# Design review: a nanobody against a Bacteroidota S4 domain protein

The target is an RNA-binding S4 domain-containing protein from Bacteroidota: MAENVRVDKWLWAVRIYKTRSQATDACRKGHISIGDLPVKPSRIVHAGETVKVRKDQVVRSFKVVKLAEKRMSAKFVLDFLEDVTPPEEREIIEMQKNMRWITREKGTGRPTKKDRRDLDEFFDF

The starting binder is a 115-residue nanobody: QLQLVESGGGLVQAGGSMRLSCAASRNFVISASGWHRQAPGKQRELVAKIGGSRTDYADSVKGRFTISRDNTKNTVYLQMNSLKVEDTAVYYCAAFVDAIDSLYWGQGTQVTVSS

This is the structural model for those sequences.
């Protein structure tokens, strides 16, 4: 069980960012906050804390349920965090992201062959 | 972990109606949801999807099926009217959790339409 986990590593481990570098850069740019204060990438995160993530022009809030040092499959992510994003921000997310699945061909890079197949099946009739 | 729980399936006479429900076990922002179905010996196919204010349907169910979402319950529904024997399938709900770019599936519920 992990006890001393950096916030940038945790964000990557639970798949909020695809790479360690992206998570670290987000912290450095002030996009990650705890207690309404921007945090450095090296900030140690603890269970029970709420991490605010500014990404894609919206702010999401995640309560840390469990710590992790290794990147996990999506299947397990929701055992490690709880989405506590306020209702007003949820409305903004829905308005801005409602067609993301339909227009996913605009994304950068490709998922794994299996992941791509599942996403294509969901998007296409 | 997030569980999508389908309910409402079962046996129905052709021409009848049935409503499927899919509830998320956790309160997460789900940016898009959908229903798929898989008949015996066939590939899984998308039946209906909903994202934000938009809905869309497979041609084979347009005018008969309606997808809807209750934001307060984190639940999505599929109202199926004028059911046909060819609608017989296992129906799966799916949810896209945008924050982690991931798609989650339910375990499926059987719908059987008898003539």
């Amino acid at each position: 069980m992990a006890e001393n986990v950096r916030v940038d590593k945790w964000l990557w481990a639970v798949r909020i960012y695809k790479t360690r570098s992206q998570a670290t850069d987000a912290c450095r740019k002030g996009h990650i906050s705890i207690g309404d204060l921007p945090v450095k990438p090296s900030r140690i995160v603890h269970a029970g804390e709420t991490v605010k993530v500014r990404k894609d022009q919206v702010v999401r809030s995640f309560k840390v349920v469990k710590l992790a040092e290794k990147r996990m499959s999506a299947k397990f992510v929701l055992d490690f965090l709880e989405d506590v994003t306020p209702p007003e921000e949820r409305e903004i997310i829905e308005m801005q992201k409602n067609m993301r699945w339909i227009t996913r061909e605009k994304g950068t890079g490709r998922p794994t062959k299996k992941d791509r197949r599942d996403l294509d099946e969901f998007f296409d009739f | 972990q997030l569980q999508l729980v389908e309910s409402g399936g079962g046996l129905v006479q052709a021409g009848g109606s049935m409503r499927l429900s899919c509830a998320a076990s956790r309160n997460f922002v789900i940016s898009a949801s959908g229903w798929h179905r898989q008949a015996p010996g066939k590939q899984r196919e998308l039946v209906a999807k909903i994202g934000g204010s938009r809905t869309d349907y497979a041609d084979s169910v347009k005018g008969r099926f309606t997808i809807s979402r209750d934001n307060t319950k984190n639940t999505v529904y599929l109202q199926m009217n004028s059911l046909k024997v060819e609608d017989t399938a296992v129906y799966y709900c799916a949810a896209f959790v945008d924050a982690i770019d991931s798609l989650y599936w339910g375990q499926g519920t059987q719908v059987t339409v008898s003539s």

Residues are numbered sequentially along each chain, without an antibody numbering scheme. Every structure and binding outcome here is a computational estimate, and none has been measured.

The site has two main regions. In one, the target's hydrophobic F62, V77, L78 and L81 lie among its charged R60, D83 and R90, and are met by binder residues 26 to 29 of CDR1 and 98 to 100 of CDR3. The other is the target's C-terminal stretch, where L119, F122, F123 and F125 meet parts of the binder's CDR2, CDR3 and framework. Each variant carries one or two swaps and is compared with the parent, the best design up to that point.

## 1. A32V+F96Y

Binder A32 in CDR1 grazes target W101, and binder F96 in CDR3 rests on target L119. The modelled interface after A32V+F96Y is plausibly as stable as before, so the parent stays. Both new side chains reach target F123, and Y96 keeps the contact with target L119. The added contact brings no evident benefit.

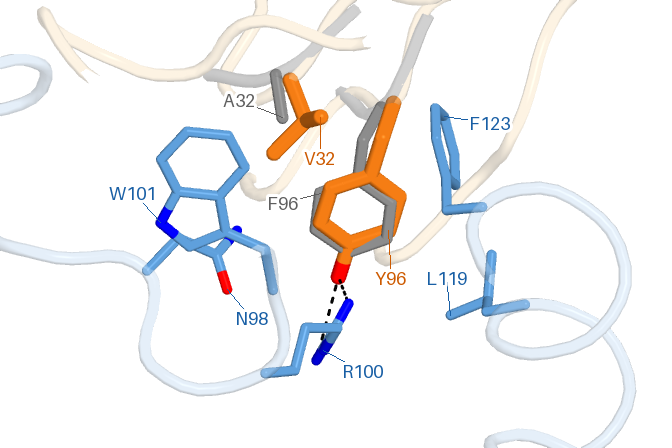
Binder swaps F96Y and A32V, with old side chains in gray, new ones in orange, and target residues including W101, L119 and F123 in blue. The close-ups each come from a single predicted structure, whose polar contacts are dashed; the discussion ignores those that don't recur across predictions.

## 2. A32V+A99S

Binder A32 has only its glancing contact with target W101, while A99 in CDR3 sits against target R60 and F62. The predicted effect of A32V+A99S on binding is negative, and the pair is dropped. The binder cannot be placed reliably, so there are no new contacts to read. A hydroxyl may be poorly suited to the ring of target F62, but the serine is not tested alone.

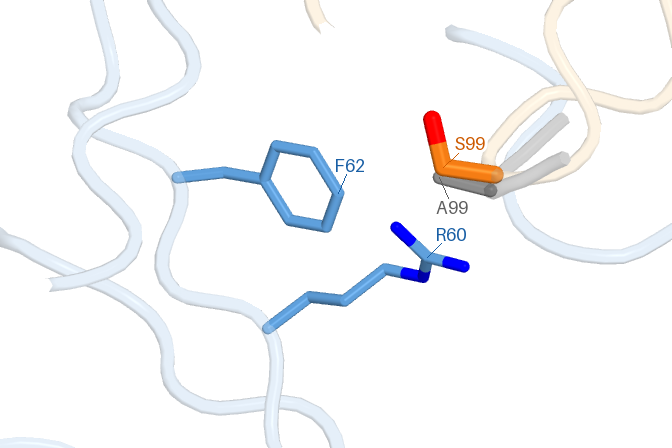
Binder swap A99S beside target R60 and F62.

## 3. F96D

This swap replaces the binder ring that lies on target L119 with a short, acidic side chain. The computed binding call for F96D is a loss, and the parent stands.

Binder D96 still touches target L119 and forms a salt bridge with target K97. Elsewhere, target D83 loses its backbone hydrogen bond from binder V29 and its contact with binder F28, and ends up near the like charge of binder D98. The new salt bridge probably cannot repay the missing aromatic surface and the disturbance to CDR1.

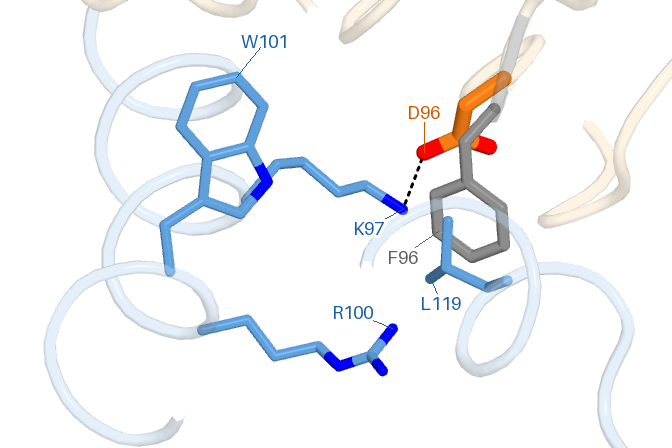
Binder swap F96D among target K97, R100, W101 and L119.

## 4. R54W+A99E

Binder R54 in CDR2 has no consistent partner on the target, and binder A99 touches target R60 and F62. R54W+A99E is predicted to make binding much weaker and is discarded. No dependable bound arrangement emerges. Glutamate could in principle pair with target R60, but burying its charge against target F62 may cost more. The bulky tryptophan could also be responsible.

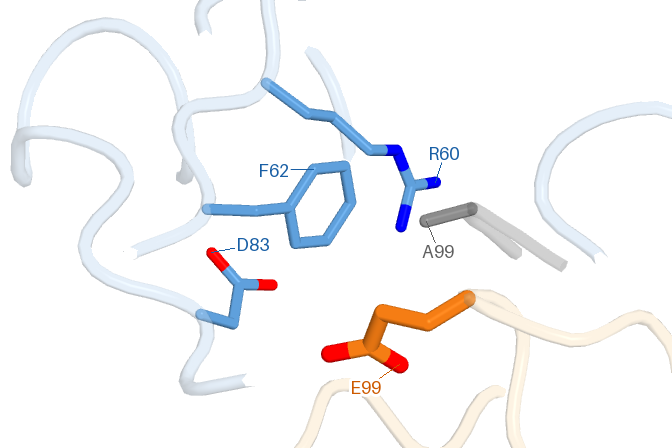
Binder swap A99E with target R60, F62 and D83.

## 5. F28Y+I100L

Binder F28 in CDR1 lies across target L78, L81 and D83, and I100 in CDR3 contacts target R15 and V77. F28Y+I100L is a large loss for predicted binding, and neither swap is kept. The complex is too uncertain to show contacts. Both swaps look conservative, one adding a hydroxyl and the other moving a branch point, which suggests that at least one of these positions needs a close fit.

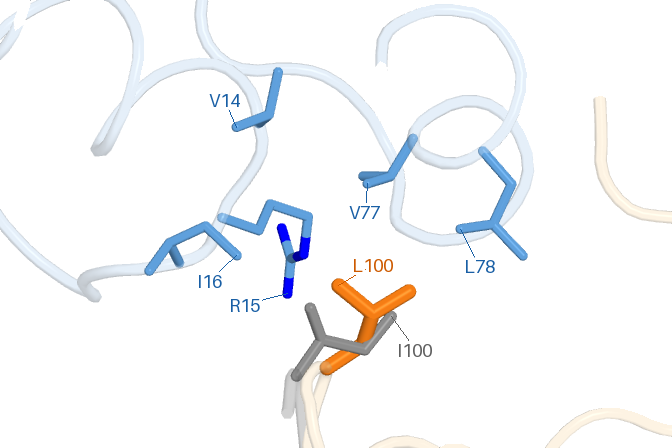
Binder swap I100L near target R15, I16, V77 and L78.

## 6. K49I

Binder K49 in CDR2 hydrogen-bonds to the backbone of target F123 and leans on target F125. The modelled interface after K49I is plausibly less stable, so lysine stays.

Isoleucine touches target W101, F122, F123 and F125, but its side chain cannot donate a hydrogen bond. That bond probably helps hold the target's tail in position, and wider hydrophobic contact does not appear to replace it.

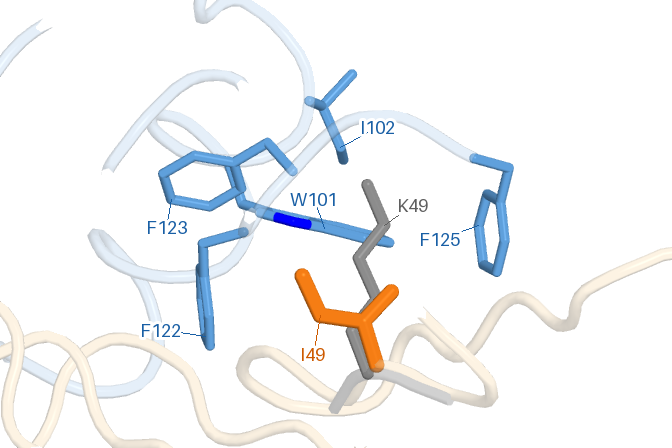
Binder swap K49I among target W101, F122, F123 and F125.

## 7. V29M

Binder V29 in CDR1 makes a backbone hydrogen bond to target D83 and nestles against target R90 and I93. The expected effect of V29M on binding is neutral, and the parent is unchanged. Methionine only brushes target D83, while the backbone of binder S53 gains a hydrogen bond to target N98. The gain in CDR2 may offset what CDR1 gives up.

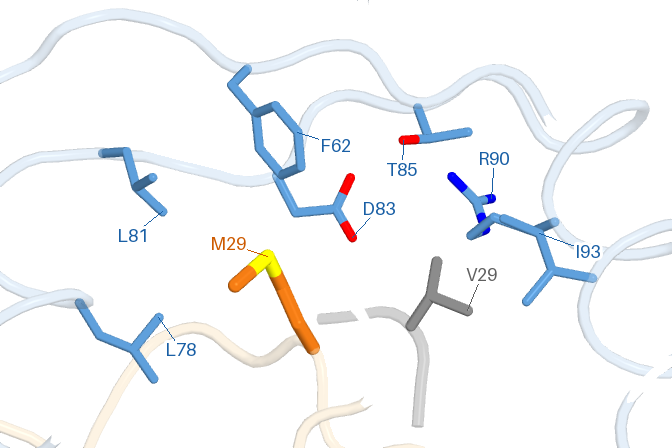
Binder swap V29M with target D83, R90, I93 and their neighbors.

## 8. G34V+F96W

Binder G34 in CDR1 just reaches target F122, and binder F96 rests on target L119. The computed call for G34V+F96W is a large loss of binding, and the pair is set aside. There is no trustworthy placement of the binder. Both swaps add bulk facing the target's C-terminal stretch, so crowding is plausible, perhaps where glycine leaves room for target F122. This variant cannot separate the two.

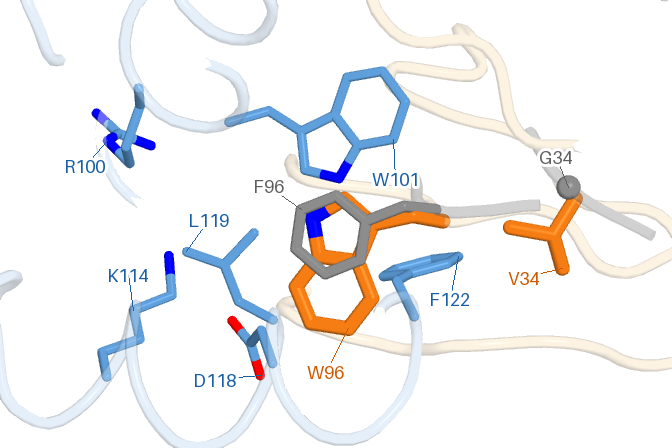
Binder swaps F96W and G34V near target W101, D118, L119 and F122.

## 9. D98E

Binder D98 in CDR3 forms salt bridges with target R60 and R100 and touches target K97. D98E leaves predicted binding about the same, and aspartate is retained.

The longer glutamate keeps the bridge to target R60, loses the one to target R100 and approaches the like charge of target D56. Binder D101 gains a bridge to target R104, and binder W105 meets target D118. These changes may roughly cancel.

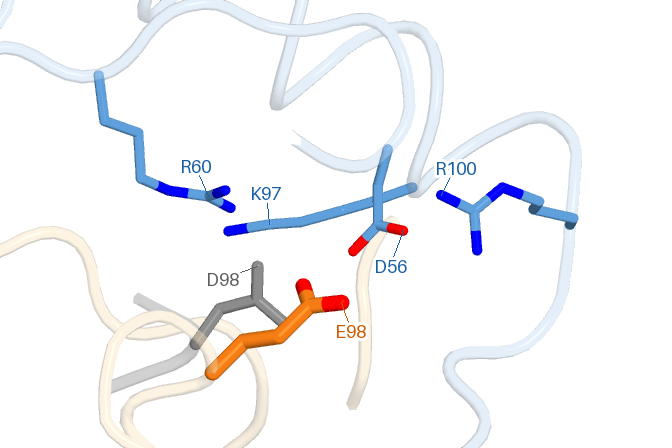
Binder swap D98E among target D56, R60, K97 and R100.

## 10. S31T

Binder S31 in CDR1 makes only faint contact with target K97 and N98. S31T is a predicted gain for binding, and this variant becomes the parent. Threonine settles against target K97. It keeps the hydroxyl and adds a methyl group, which probably suits the hydrocarbon stem of the lysine.

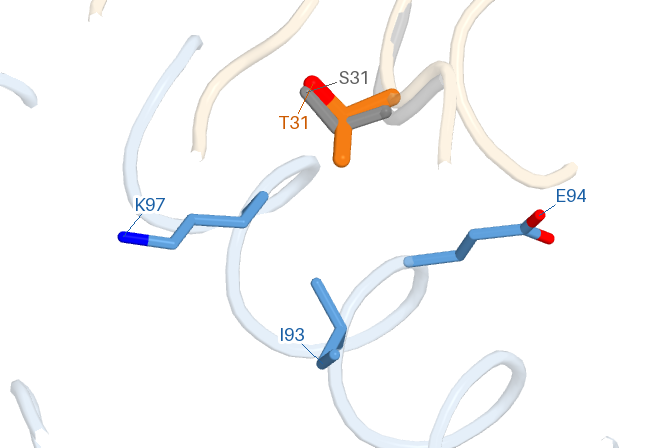
Binder swap S31T beside target I93, E94 and K97.

## 11. F96W

Binder F96, still against target L119, is enlarged with no accompanying swap. The modelled interface after F96W is plausibly as stable as before, and the parent keeps phenylalanine.

Tryptophan spans target D118, L119 and F122. Contacts shift elsewhere: binder R26 gains a hydrogen bond to the backbone of target L81, while binder V29 leaves target I93 and binder I100 leaves target R15. The larger ring seems tolerated, which points toward G34V, or the combination, as the trouble in variant 8, although the parents differ.

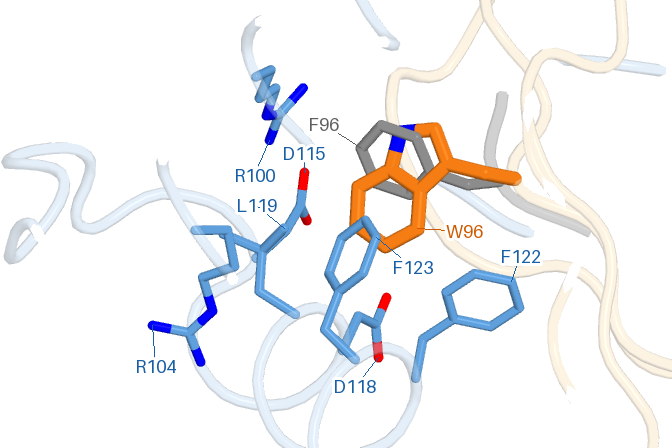
Binder swap F96W facing target D118, L119, F122 and F123.

## 12. A32V

In the current parent, binder A32 touches target W101 and F122. The predicted effect of A32V on binding is neutral, so it is not carried forward. Valine keeps both contacts and adds target F123, which binder F96 now also reaches. The contacts do not explain why this brings no benefit.

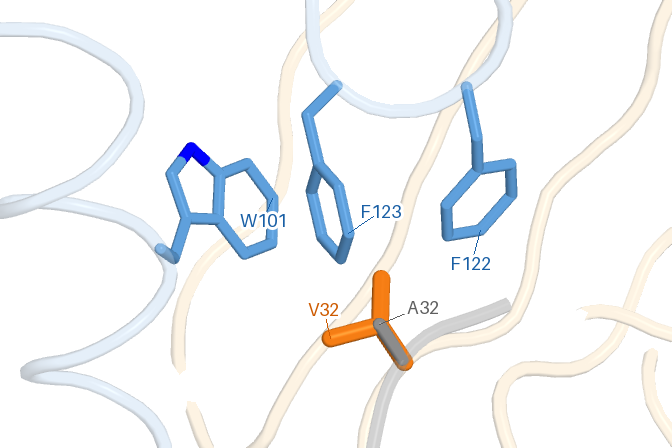
Binder swap A32V with target W101, F122 and F123.

## 13. A99V

Binder A99 presents a single methyl group to target R60 and F62. The computed binding call for A99V is a gain, and the swap joins S31T in the parent.

Valine lies against target F62 and L81, while neighboring binder I100 trades target R15 for A74. Binder R26 and N27 gain hydrogen bonds involving backbone atoms, with target L81 and R90 respectively. A compact hydrophobic side chain probably fills this patch better. That reading also fits the predicted losses with serine and glutamate here, though each came with a second swap.

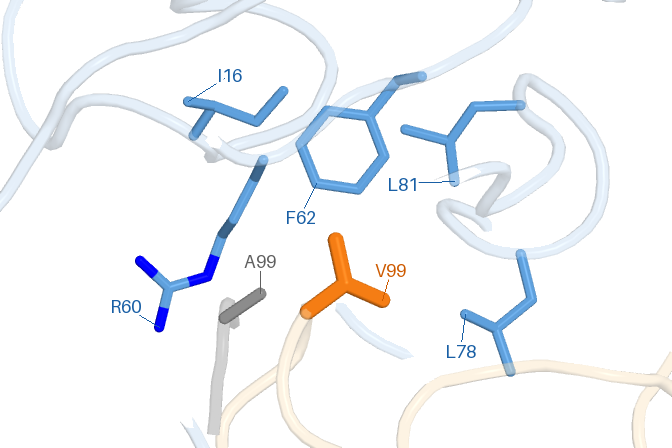
Binder swap A99V among target R60, F62, L78 and L81.

## 14. A32I+F96W

Binder A32 contacts target W101 and F122, while binder F96 now only skims target D118 and L119. A32I+F96W is predicted to make binding stronger, and both swaps enter the parent.

Both new side chains press on target K97 and F123, and the tryptophan also meets target D118. Binder H36 gains a hydrogen bond to the backbone of target F122, and binder L103 and W105 reach target F123 and F122 respectively. Binder D98 loses a salt bridge to target K97. The two larger residues may jointly fill the space between the target's K97 helix and its tail. Neither can take sole credit, since A32I is not tested alone and F96W alone is neutral in an earlier parent.

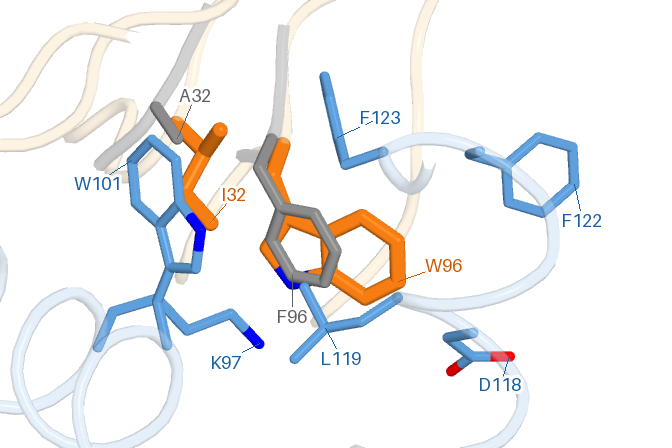
Binder swaps A32I and F96W with target K97, D118, F122 and F123.

## 15. N27S

Binder N27 in CDR1 hydrogen-bonds to target R90 through both backbone and side chain. N27S is expected to be binding-neutral, and the parent keeps asparagine. Serine makes only marginal contact with target D83 and R90. The lost bonds may be worth little because water can satisfy the same groups.

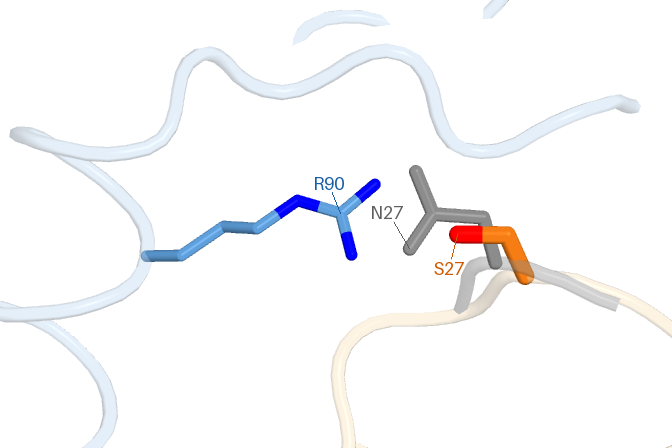
Binder swap N27S beside target R90.

## 16. G51R

Binder G51 in CDR2 lies just within reach of target N98 and W101. The modelled interface after G51R is plausibly less stable, so glycine stays.

Arginine rests on target W101 and forms a salt bridge with target E105. However, binder T31, I32 and K49 lose their contacts with target I93, K97 and W101 respectively. Making room for the long side chain probably costs more nearby packing than the new pairing returns.

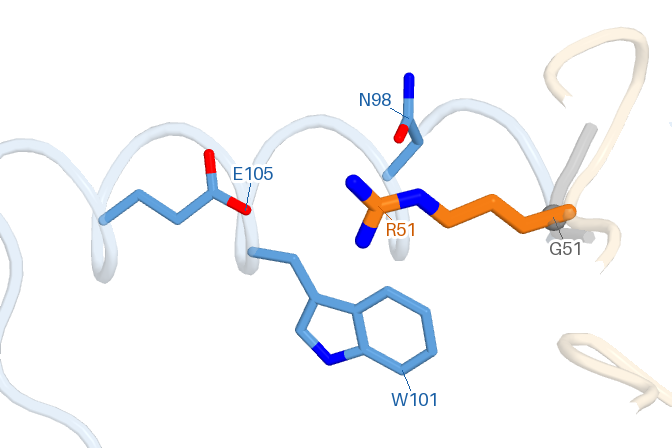
Binder swap G51R with target N98, W101 and E105.

## 17. W96Y

Binder W96 sits against target K97, D118 and F123. The predicted effect of W96Y on binding is strongly negative, and tryptophan is retained.

Tyrosine contacts target L119, F122 and F123, and the binder shifts on the target. In CDR1, binder R26 loses its hydrogen bond to target L81 and binder T31 leaves target I93. Tyrosine is tolerated alongside V32 in variant 1, so the need for tryptophan probably depends on the surrounding binder residues, perhaps I32.

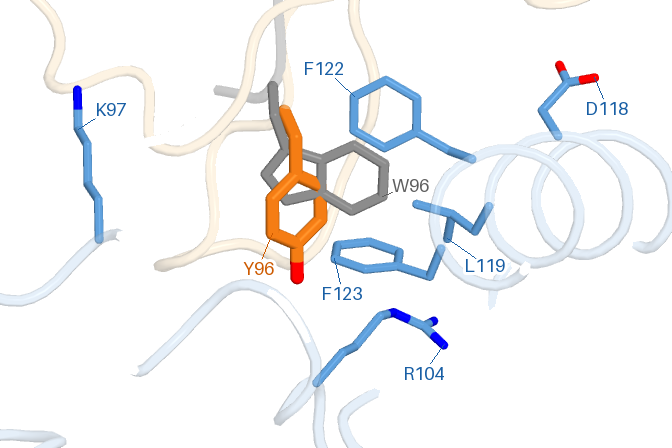
Binder swap W96Y among target K97, D118, L119, F122 and F123.

## The resulting design and what the target favors

The best design is variant 14, which carries S31T+A32I+F96W+A99V. Its modelled interface is confident, and it is predicted to bind far better than the start.

Final sequence: QLQLVESGGGLVQAGGSMRLSCAASRNFVITISGWHRQAPGKQRELVAKIGGSRTDYADSVKGRFTISRDNTKNTVYLQMNSLKVEDTAVYYCAAWVDVIDSLYWGQGTQVTVSS

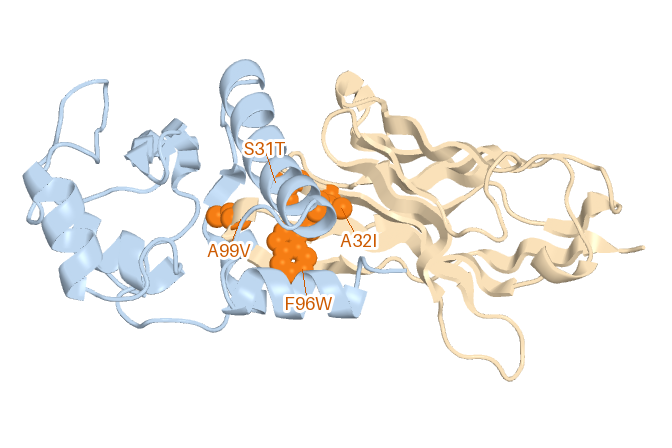
The whole final complex, with the target in pale blue, the binder in pale orange and the side chains that differ from the start as orange spheres.

At the target's F62, L78 and L81 patch, the predictions favor closely fitting hydrophobic side chains: binder F28, V99 and I100. Variants with a polar or acidic residue at binder position 99 fare worse, as does F28Y+I100L, though all of that evidence comes from paired swaps. At the rim, either acid at binder position 98 pairs with target R60, and positions 27 and 29 tolerate the swaps tried.

Around target K97 and the aromatic tail, the predictions favor branched side chains at binder T31 and I32, together with the large ring of W96. Binder K49 and H36 supply hydrogen bonds to the tail's backbone, while binder L46, L103 and W105 cover its phenylalanines.

The predictions argue against removing the hydrogen-bond donor at binder position 49, placing aspartate at 96, or shrinking W96 to tyrosine in this final setting. They also favor keeping binder G51 small, and probably G34 too. A new salt bridge or extra hydrophobic contact is not expected to help when it displaces the packing and backbone hydrogen bonds already in place.